Student: The surface in question belongs to FlgN from Pedobacter, a helical protein, and the binder covers a stretch where greasy side chains sit among acidic ones. The target sequence, possibly one domain of the protein, is METLINSTLSDELQELYLENKEWLSDILFLEDEMRFFKNLFDQVLSGKIERENLQQLEMISASLNVILERRKQLKNVLECRKSQLEQLLGGNAVKIEIELIEEDAAIIAEIKSLMAAEKLLKDELFTLAEQQKANTGPIVSRPLKVQRYSIF
The starting design, a 65-residue minibinder, is SEAAKEELRAQIIKLIERLFKYAGPEERAVLEEVRRQLPRMSEQMLSITSNLLVIMLIFAVRRHQ

Backbone model:
């Protein structure tokens, strides 16, 4: 007799695993976008800088650094979690610690927060870059036509 | 080992208590039967049960965020 427990566990583990891979893909894409935003920021800094924009430029620089560090930490968490899920799907007797429940909620909140922070940074940076159009030439393409993942 | 089994039983009881927040009458009855069976479960069955309950609670919490 095949138990319902084994079937349910396999399906739900597979869902968590595939979701984890999608999250890793999302934050890899975020890294590519952040690299593009750094280049655009450098172009803005190389042009004429209006005095009233100095504080905003400092905030953008700090945000770039913070978002990249948060992405790095989240990637490490997701890679460890992916390895754990792979072991469980392979039939290894790995104990799932109760703390994983809070970790799952924290990952979901951080992904959502990180994507929101990136969007705010993008909007501010593109606004400044458009103000400098005559000094820096045409802005390198509008935001990529890439579908933003809905985490929920 | 008996120590490992007792640790797993304690963890399963905590997971069941948390799951009661989301459980309907039928789910509660199943969880109460699981709690009643804990003394009879092998270490392997306790580990599988604990893992299942953790995963169930992850999805239950997500549904009620």
């Amino acid at each position: 007799m095949e138990t319902l427990i084994n079937s349910t566990l396999s399906d739900e583990l597979q869902e968590l695993y595939l979701e984890n891979k999608e999250w890793l893909s999302d934050i890899l894409f975020l890294e590519d976008e952040m690299r593009f935003f750094k280049n655009l920021f450098d172009q803005v800094l190389s042009g004429k800088i209006e005095r009233e924009n100095l504080q905003q430029l400092e905030m953008i620089s700090a945000s770039l650094n913070v978002i990249l560090e948060r992405r790095k930490q989240l990637k490490n968490v997701l890679e460890c979690r992916k390895s754990q899920l792979e072991q469980l799907l392979g039939g290894n007797a790995v104990k799932i610690e109760i703390e994983l429940i809070e970790e799952d909620a924290a990952i979901i909140a951080e992904i959502k927060s990180l994507m929101a922070a990136e969007k705010l940074l993008k909007d501010e940076l593109f606004t400044l870059a458009e103000q400098q159009k005559a000094n820096t030439g045409p802005i390198v393409s509008r935001p990529l036509k890439v579908q933003r993942y809905s985490i929920f | 080992s008996e120590a490992a089994k007792e640790e797993l039983r304690a963890q399963i009881i905590k997971l069941i208590e948390r799951l009661f927040k989301y459980a309907g009458p039928e789910e509660r009855a199943v969880l109460e039967e699981v709690r009643r069976q804990l003394p009879r479960m092998s270490e392997q069955m306790l580990s599988i049960t604990s893992n299942l309950l953790v995963i169930m609670l992850i999805f239950a919490v997500r549904r009620h965020q």
Which parts of the two proteins meet?

Tutor: On the target, one long helix contributes Ile5, Leu9, Glu12, Leu16 and Glu19. Beside it lie the segment Val94 to Ile96 and a second helix with Leu100, Ile101, Asp104 and Ile108. The binder answers mostly with its helix 3. There Ile48 and Leu52 pack against the target's Ile5, Ile55 and Ile58 sit over more of the greasy strip, and Arg62 pairs with Glu19 and Asp104. Binder helix 1 adds a few contacts at the edge. Nothing here has been measured in a laboratory: the structures and the binding outcomes are all computed.

Student: Start with I48N. Binder Ile48 is on helix 3, against the target's Ile5. What does Asn do there?

Tutor: The substitution is predicted to improve binding, so it joins the working design. Ile48 offers only greasy contact with Ile5. Asn48 hydrogen-bonds to the target's Asn6 and touches Leu9, while the binder's neighboring Met45 now reaches Ile5. A likely reason is that a polar side chain suits a polar partner such as Asn6.

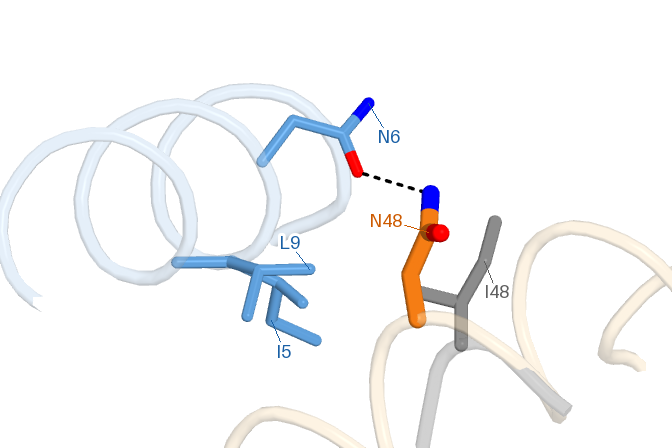
Close-up of I48N, with the old side chain in gray, the new one in orange and target residues Ile5, Asn6 and Leu9 in blue. In every panel, a dashed line is a polar contact in that particular model; the discussion ignores those that don't recur across predictions.

Student: Now that Met45, one turn earlier on helix 3. It lies against the target's Glu2 and Ile5. What about M45L?

Tutor: Predicted affinity rises again, and Leu45 is carried forward. The new side chain keeps both contacts, with Glu2 and Ile5. Elsewhere, binder residues Glu33 and Val34 on helix 2 come to rest against the target's Met1. Leu is as greasy as Met but more compact, which may let the two proteins settle closer at this end.

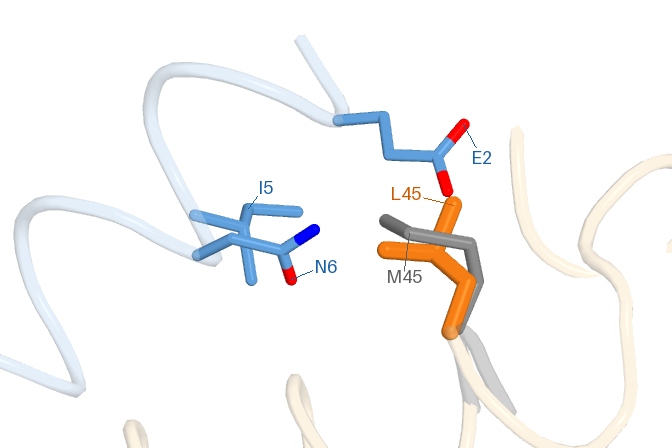
Close-up of M45L, with target residues Glu2, Ile5 and Asn6.

Student: At the other end of helix 3, binder Phe59 packs against Glu12, Glu15 and Leu16 of the target. With two acids there, how does F59R fare?

Tutor: It is predicted to impair binding severely, so Phe59 stays. Arg59 does form a salt bridge with Glu12, but contact with Glu15 and Leu16 is gone. The whole pose shifts too, and helix 2 loses its hold on Met1. The inference is that one new charge pair doesn't repay the loss of a large greasy ring beside Leu16.

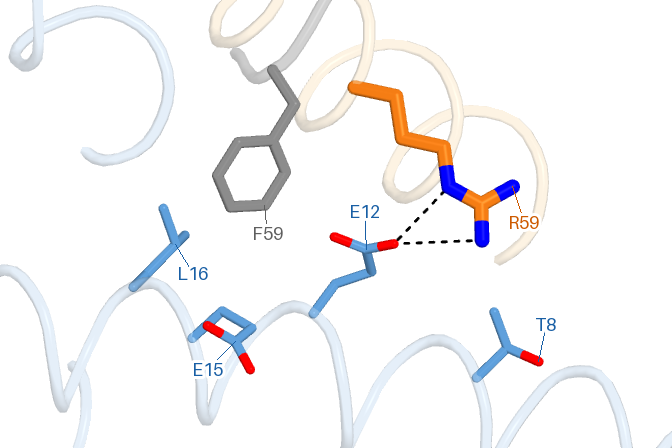
Close-up of F59R, with target residues Thr8, Glu12, Glu15 and Leu16.

Student: Back to position 45, now Leu. Could a bigger side chain reach more, as in L45Y?

Tutor: It reaches more, yet predicted affinity falls, and Leu45 remains. Tyr45 still touches Glu2 and Ile5, adds Met1, and hydrogen-bonds to the backbone of Glu2. Against that, binder Val34 loses its contact with Met1. Perhaps the bulky ring takes up room that Val34 was using.

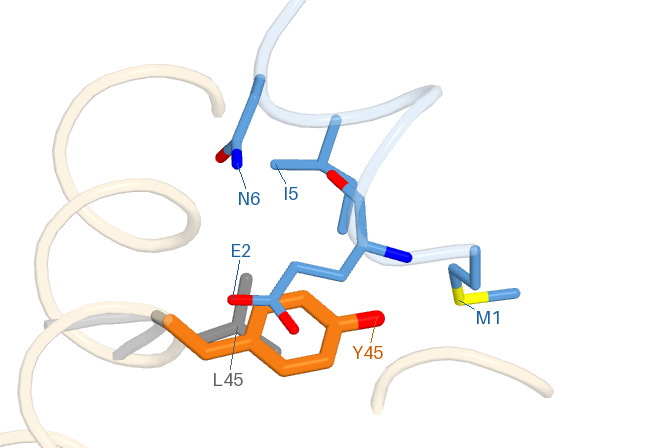
Close-up of L45Y, with target residues Met1, Glu2, Ile5 and Asn6.

Student: Binder Ile58 sits midway along the contact made by helix 3, over Leu100, Ile101 and Asp104. What happens with I58F?

Tutor: Predicted affinity drops sharply, and the working design keeps Ile58. Phe58 holds on to Ile101 and Asp104 but trades greasy Leu100 for acidic Glu102. Binder Gln11, on helix 1, also loses its hydrogen bond to the target's Lys95. A rigid aromatic ring probably fits this spot poorly.

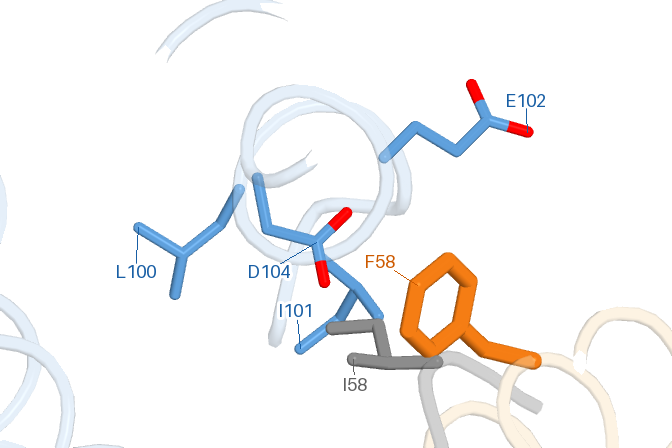
Close-up of I58F, with target residues Leu100, Ile101, Glu102 and Asp104.

Student: And L52Y? Binder Leu52 touches Ile5, Thr8 and Leu9 on the target's first helix.

Tutor: This variant is also predicted to be much weaker, so Leu52 stays. Tyr52 keeps Ile5 and Thr8 but loses Leu9. The neighbors suffer as well: Leu45 lets go of Ile5, and Asn48 of Leu9. Tyr is larger and more polar than Leu, and it seems a poor match for this greasy patch.

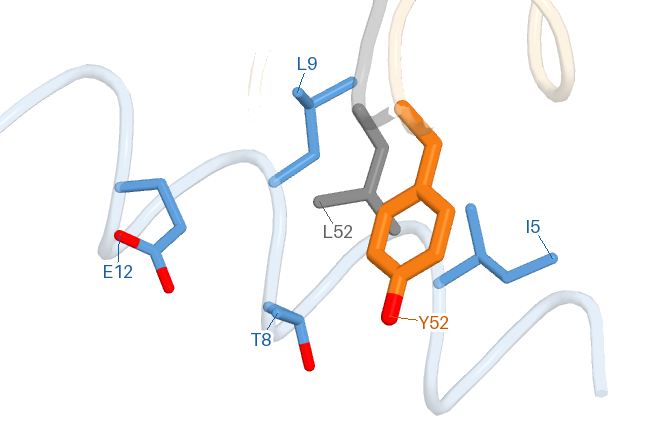
Close-up of L52Y, with target residues Ile5, Thr8, Leu9 and Glu12.

Student: Next to Asn48 is Thr49, which only grazes the target's Ile5. How much does T49N matter?

Tutor: A great deal, according to the predictions: binding is badly impaired, and Thr49 is retained. Asn49 has no lasting contact with the target. Two new salt bridges appear on helix 1, Glu7 with Lys95 and Arg18 with Glu102, while Gln11, Val34 and Leu45 each lose a contact. Such a slight contact at position 49 doesn't explain so large a fall.

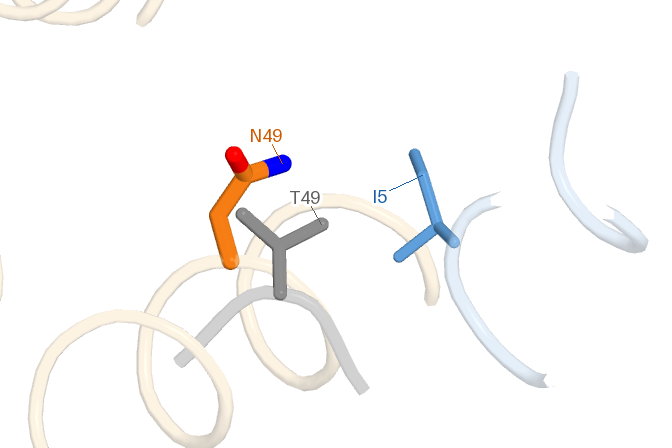
Close-up of T49N, with target residue Ile5.

Student: Binder Gln37, at the edge on helix 2, comes near the target's Met1. Does Q37F make use of that?

Tutor: It makes the contact, but predicted affinity stays level, so the substitution isn't adopted. Phe37 packs properly against Met1 where Gln37 only brushed it. One plausible reading is that a greasy contact at the rim adds little.

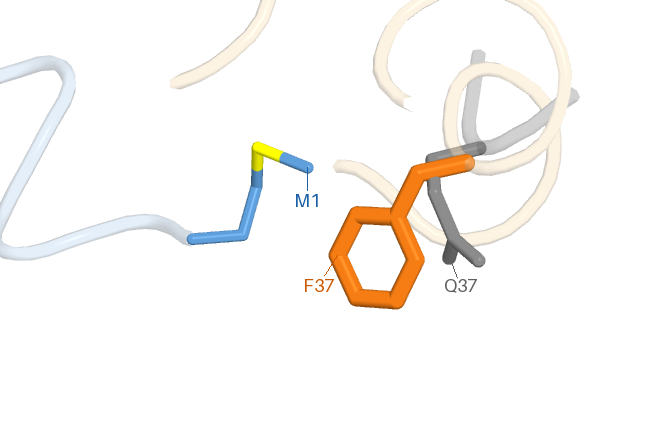
Close-up of Q37F, with target residue Met1.

Student: Consider E7T on helix 1. Glu7 is negative, and the target's Lys95 is positive and close by.

Tutor: The predictions see no real difference, and Glu7 stays. The opposite charges look promising on paper, but Glu7 hardly meets Lys95 in the working design, and Thr7 has no steady contact at all. Little is there to lose.

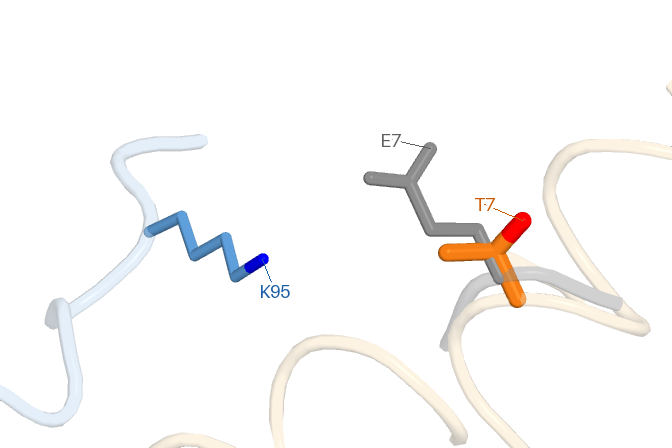
Close-up of E7T, with target residue Lys95.

Student: Arg18 is on helix 1 too, near the target's Ile98 and Ile101. What does R18Q change?

Tutor: Predicted binding is essentially unchanged, and Arg18 is kept. In the starting design this Arg bridges to the target's Glu102, but in the working design it only skims the two Ile residues. Gln18 gives up even that, apparently at no cost.

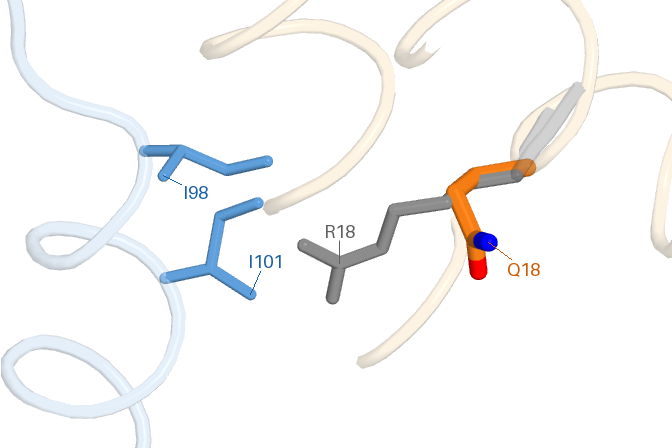
Close-up of R18Q, with target residues Ile98 and Ile101.

Student: Binder Val54 is on helix 3, against Ile96 and Ile101. Would V54F fill more of that greasy area?

Tutor: It does touch more, but it is predicted to impair binding, and Val54 stays. Phe54 keeps both Ile residues and adds Glu97 and Ile98. Meanwhile binder Asn51 loses its hydrogen bond to the backbone of Val94. The larger ring may crowd its surroundings, though the contacts alone don't settle the matter.

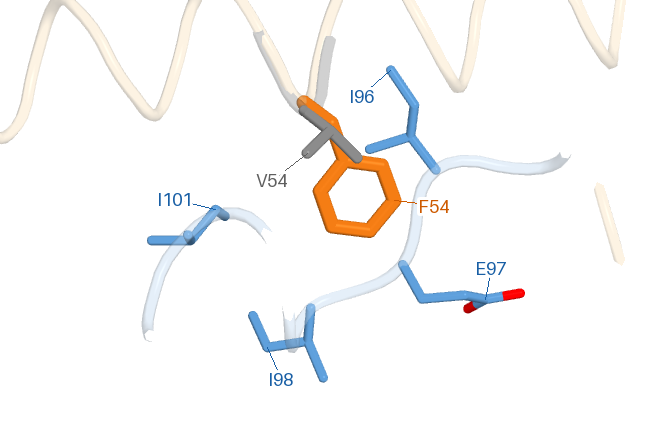
Close-up of V54F, with target residues Ile96, Glu97, Ile98 and Ile101.

Student: That brings up Asn51 itself, which touches Leu9 and Ile96 and hydrogen-bonds to the backbone of Val94 and Ile96. What if it becomes Leu, N51L?

Tutor: Predicted affinity holds steady, so Asn51 remains. Leu51 gives up both hydrogen bonds and turns to Leu9, Leu13 and Leu88, a wholly greasy set. Binder residues Val54 and Ile55 lose Ile96 along the way. The greasy gains seem to balance the polar losses, which also cautions against blaming the V54F result on one lost hydrogen bond.

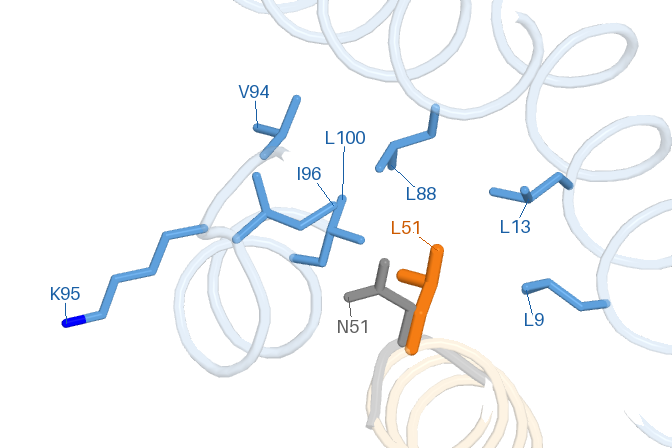
Close-up of N51L, with target residues Leu9, Leu13, Leu88, Val94, Lys95, Ile96 and Leu100.

Student: Position 45 once more, this time with a charge: L45D.

Tutor: Predicted affinity falls steeply, and Leu45 is kept. Asp45 has no steady contact with the target, so Glu2 and Ile5 are both lost. Helix 2 leaves Met1, and Asn48 loses its hydrogen bond to Asn6. A small negative side chain can't replace Leu against Ile5, and it is unlikely to be welcome near the acidic Glu2.

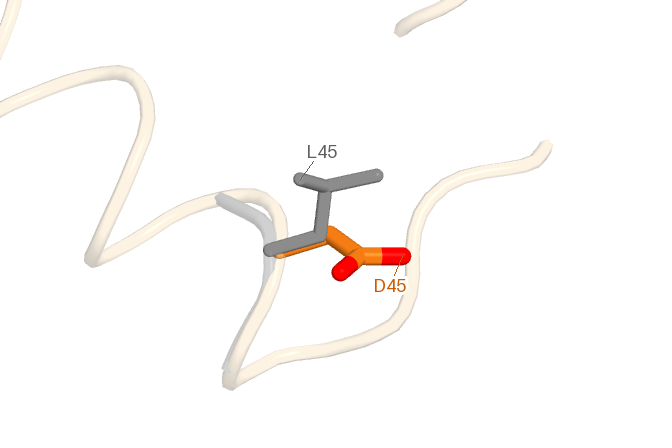
Close-up of L45D, with the old binder laid onto the new pose and no target residue close enough to be drawn.

Student: Position 58 has been tried with Phe. What about I58M?

Tutor: This substitution is predicted to improve binding, and Met58 enters the working design. It keeps Leu100, Ile101 and Asp104 and extends to Leu16 on the other helix. Nearby, Val54 moves from Ile101 to Leu100, Val61 picks up Ile101, and Phe59 lets go of Glu12 and Glu15 but not Leu16. Met is long and flexible, which may let it reach greasy neighbors that a stiff ring can't.

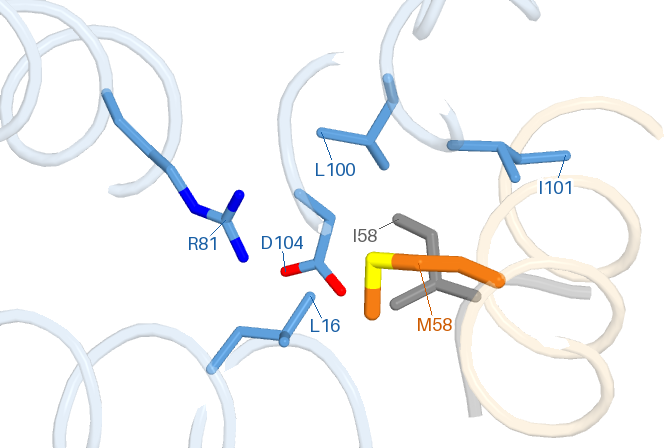
Close-up of I58M, with target residues Leu16, Arg81, Leu100, Ile101 and Asp104.

Student: Met41 lies in the loop before helix 3 and skims the target's Met1 and Ile5. How does M41F do?

Tutor: Predicted binding barely moves, and Met41 stays. Phe41 packs firmly on both residues, yet the extra contact earns nothing visible. As with Q37F, more grease near Met1 seems to count for little.

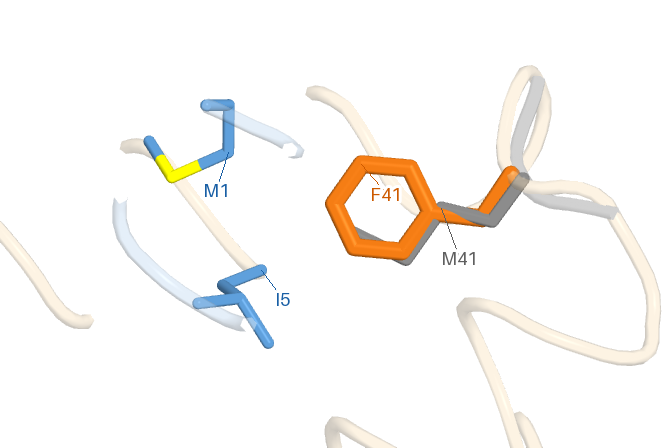
Close-up of M41F, with target residues Met1 and Ile5.

Student: Binder Arg62 pairs with Glu19 and Asp104, packs on Ile108, and sits rather near the target's Arg81. What if the charge goes, as in R62V?

Tutor: The variant is predicted to bind far less well, so Arg62 stays. The model doesn't settle on a reliable arrangement for it, so there are no new contacts to interpret. The likeliest reason is that Val, having no charge, can't pair with the two acids, and that this matters more than relief from Arg81.

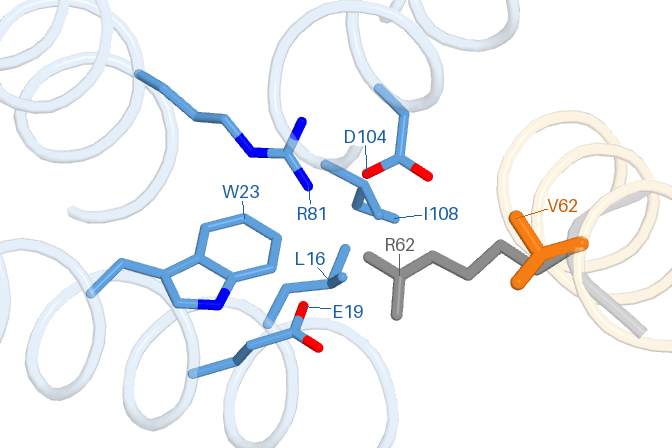
Close-up of R62V, laid onto the earlier design's pose, with target residues Leu16, Glu19, Trp23, Arg81, Asp104 and Ile108.

Student: Val61, next door, rests on the target's Ile101. And V61Y?

Tutor: No meaningful change is predicted, and Val61 is kept. Tyr61 touches the same Ile101 and nothing further, which fits the flat result.

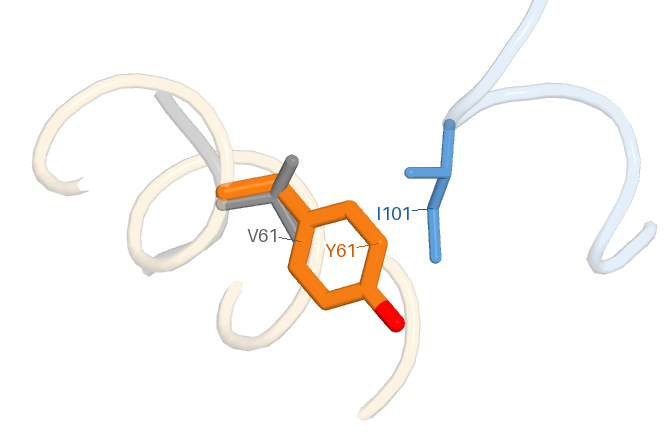
Close-up of V61Y, with target residue Ile101.

Student: Where does that leave the working design?

Tutor: The best design overall is the start plus I48N+M45L+I58M, and its predicted affinity is far above that of the starting design. Its sequence is SEAAKEELRAQIIKLIERLFKYAGPEERAVLEEVRRQLPRMSEQLLSNTSNLLVIMLMFAVRRHQ

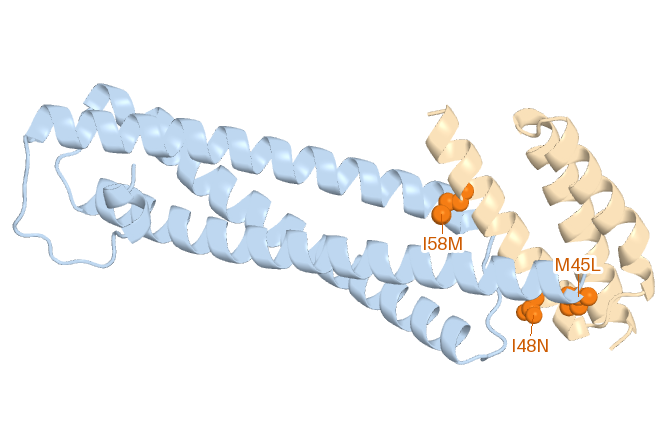
The whole final complex, with the target in pale blue, the binder in pale orange and the side chains that differ from the start as orange spheres.

Student: So what does this target want from a binder?

Tutor: The predictions favor a binder helix that is greasy along its middle and exact at its ends. Near the target's Ile5 and Leu9, they favor Leu at binder positions 45 and 52, and Asn at 48, where it can meet Asn6. Over Leu16, Leu100 and Ile101, they favor flexible Met at 58 and Phe at 59. At 62 they favor a positive Arg facing Glu19 and Asp104, although Val is the only alternative tried.

Position 51 accepts either Asn or Leu. Thr49 is best left alone, for reasons the contacts don't show. Aromatic rings are best avoided at 45, 52, 54 and 58, and so is an acid at 45. Positions 7, 18, 37, 41 and 61 tolerate the one change tried at each, so they offer little to gain from similar swaps. The broader lesson is that touching more of the target isn't enough: L45Y and V54F both add contacts, and both are predicted to bind less well.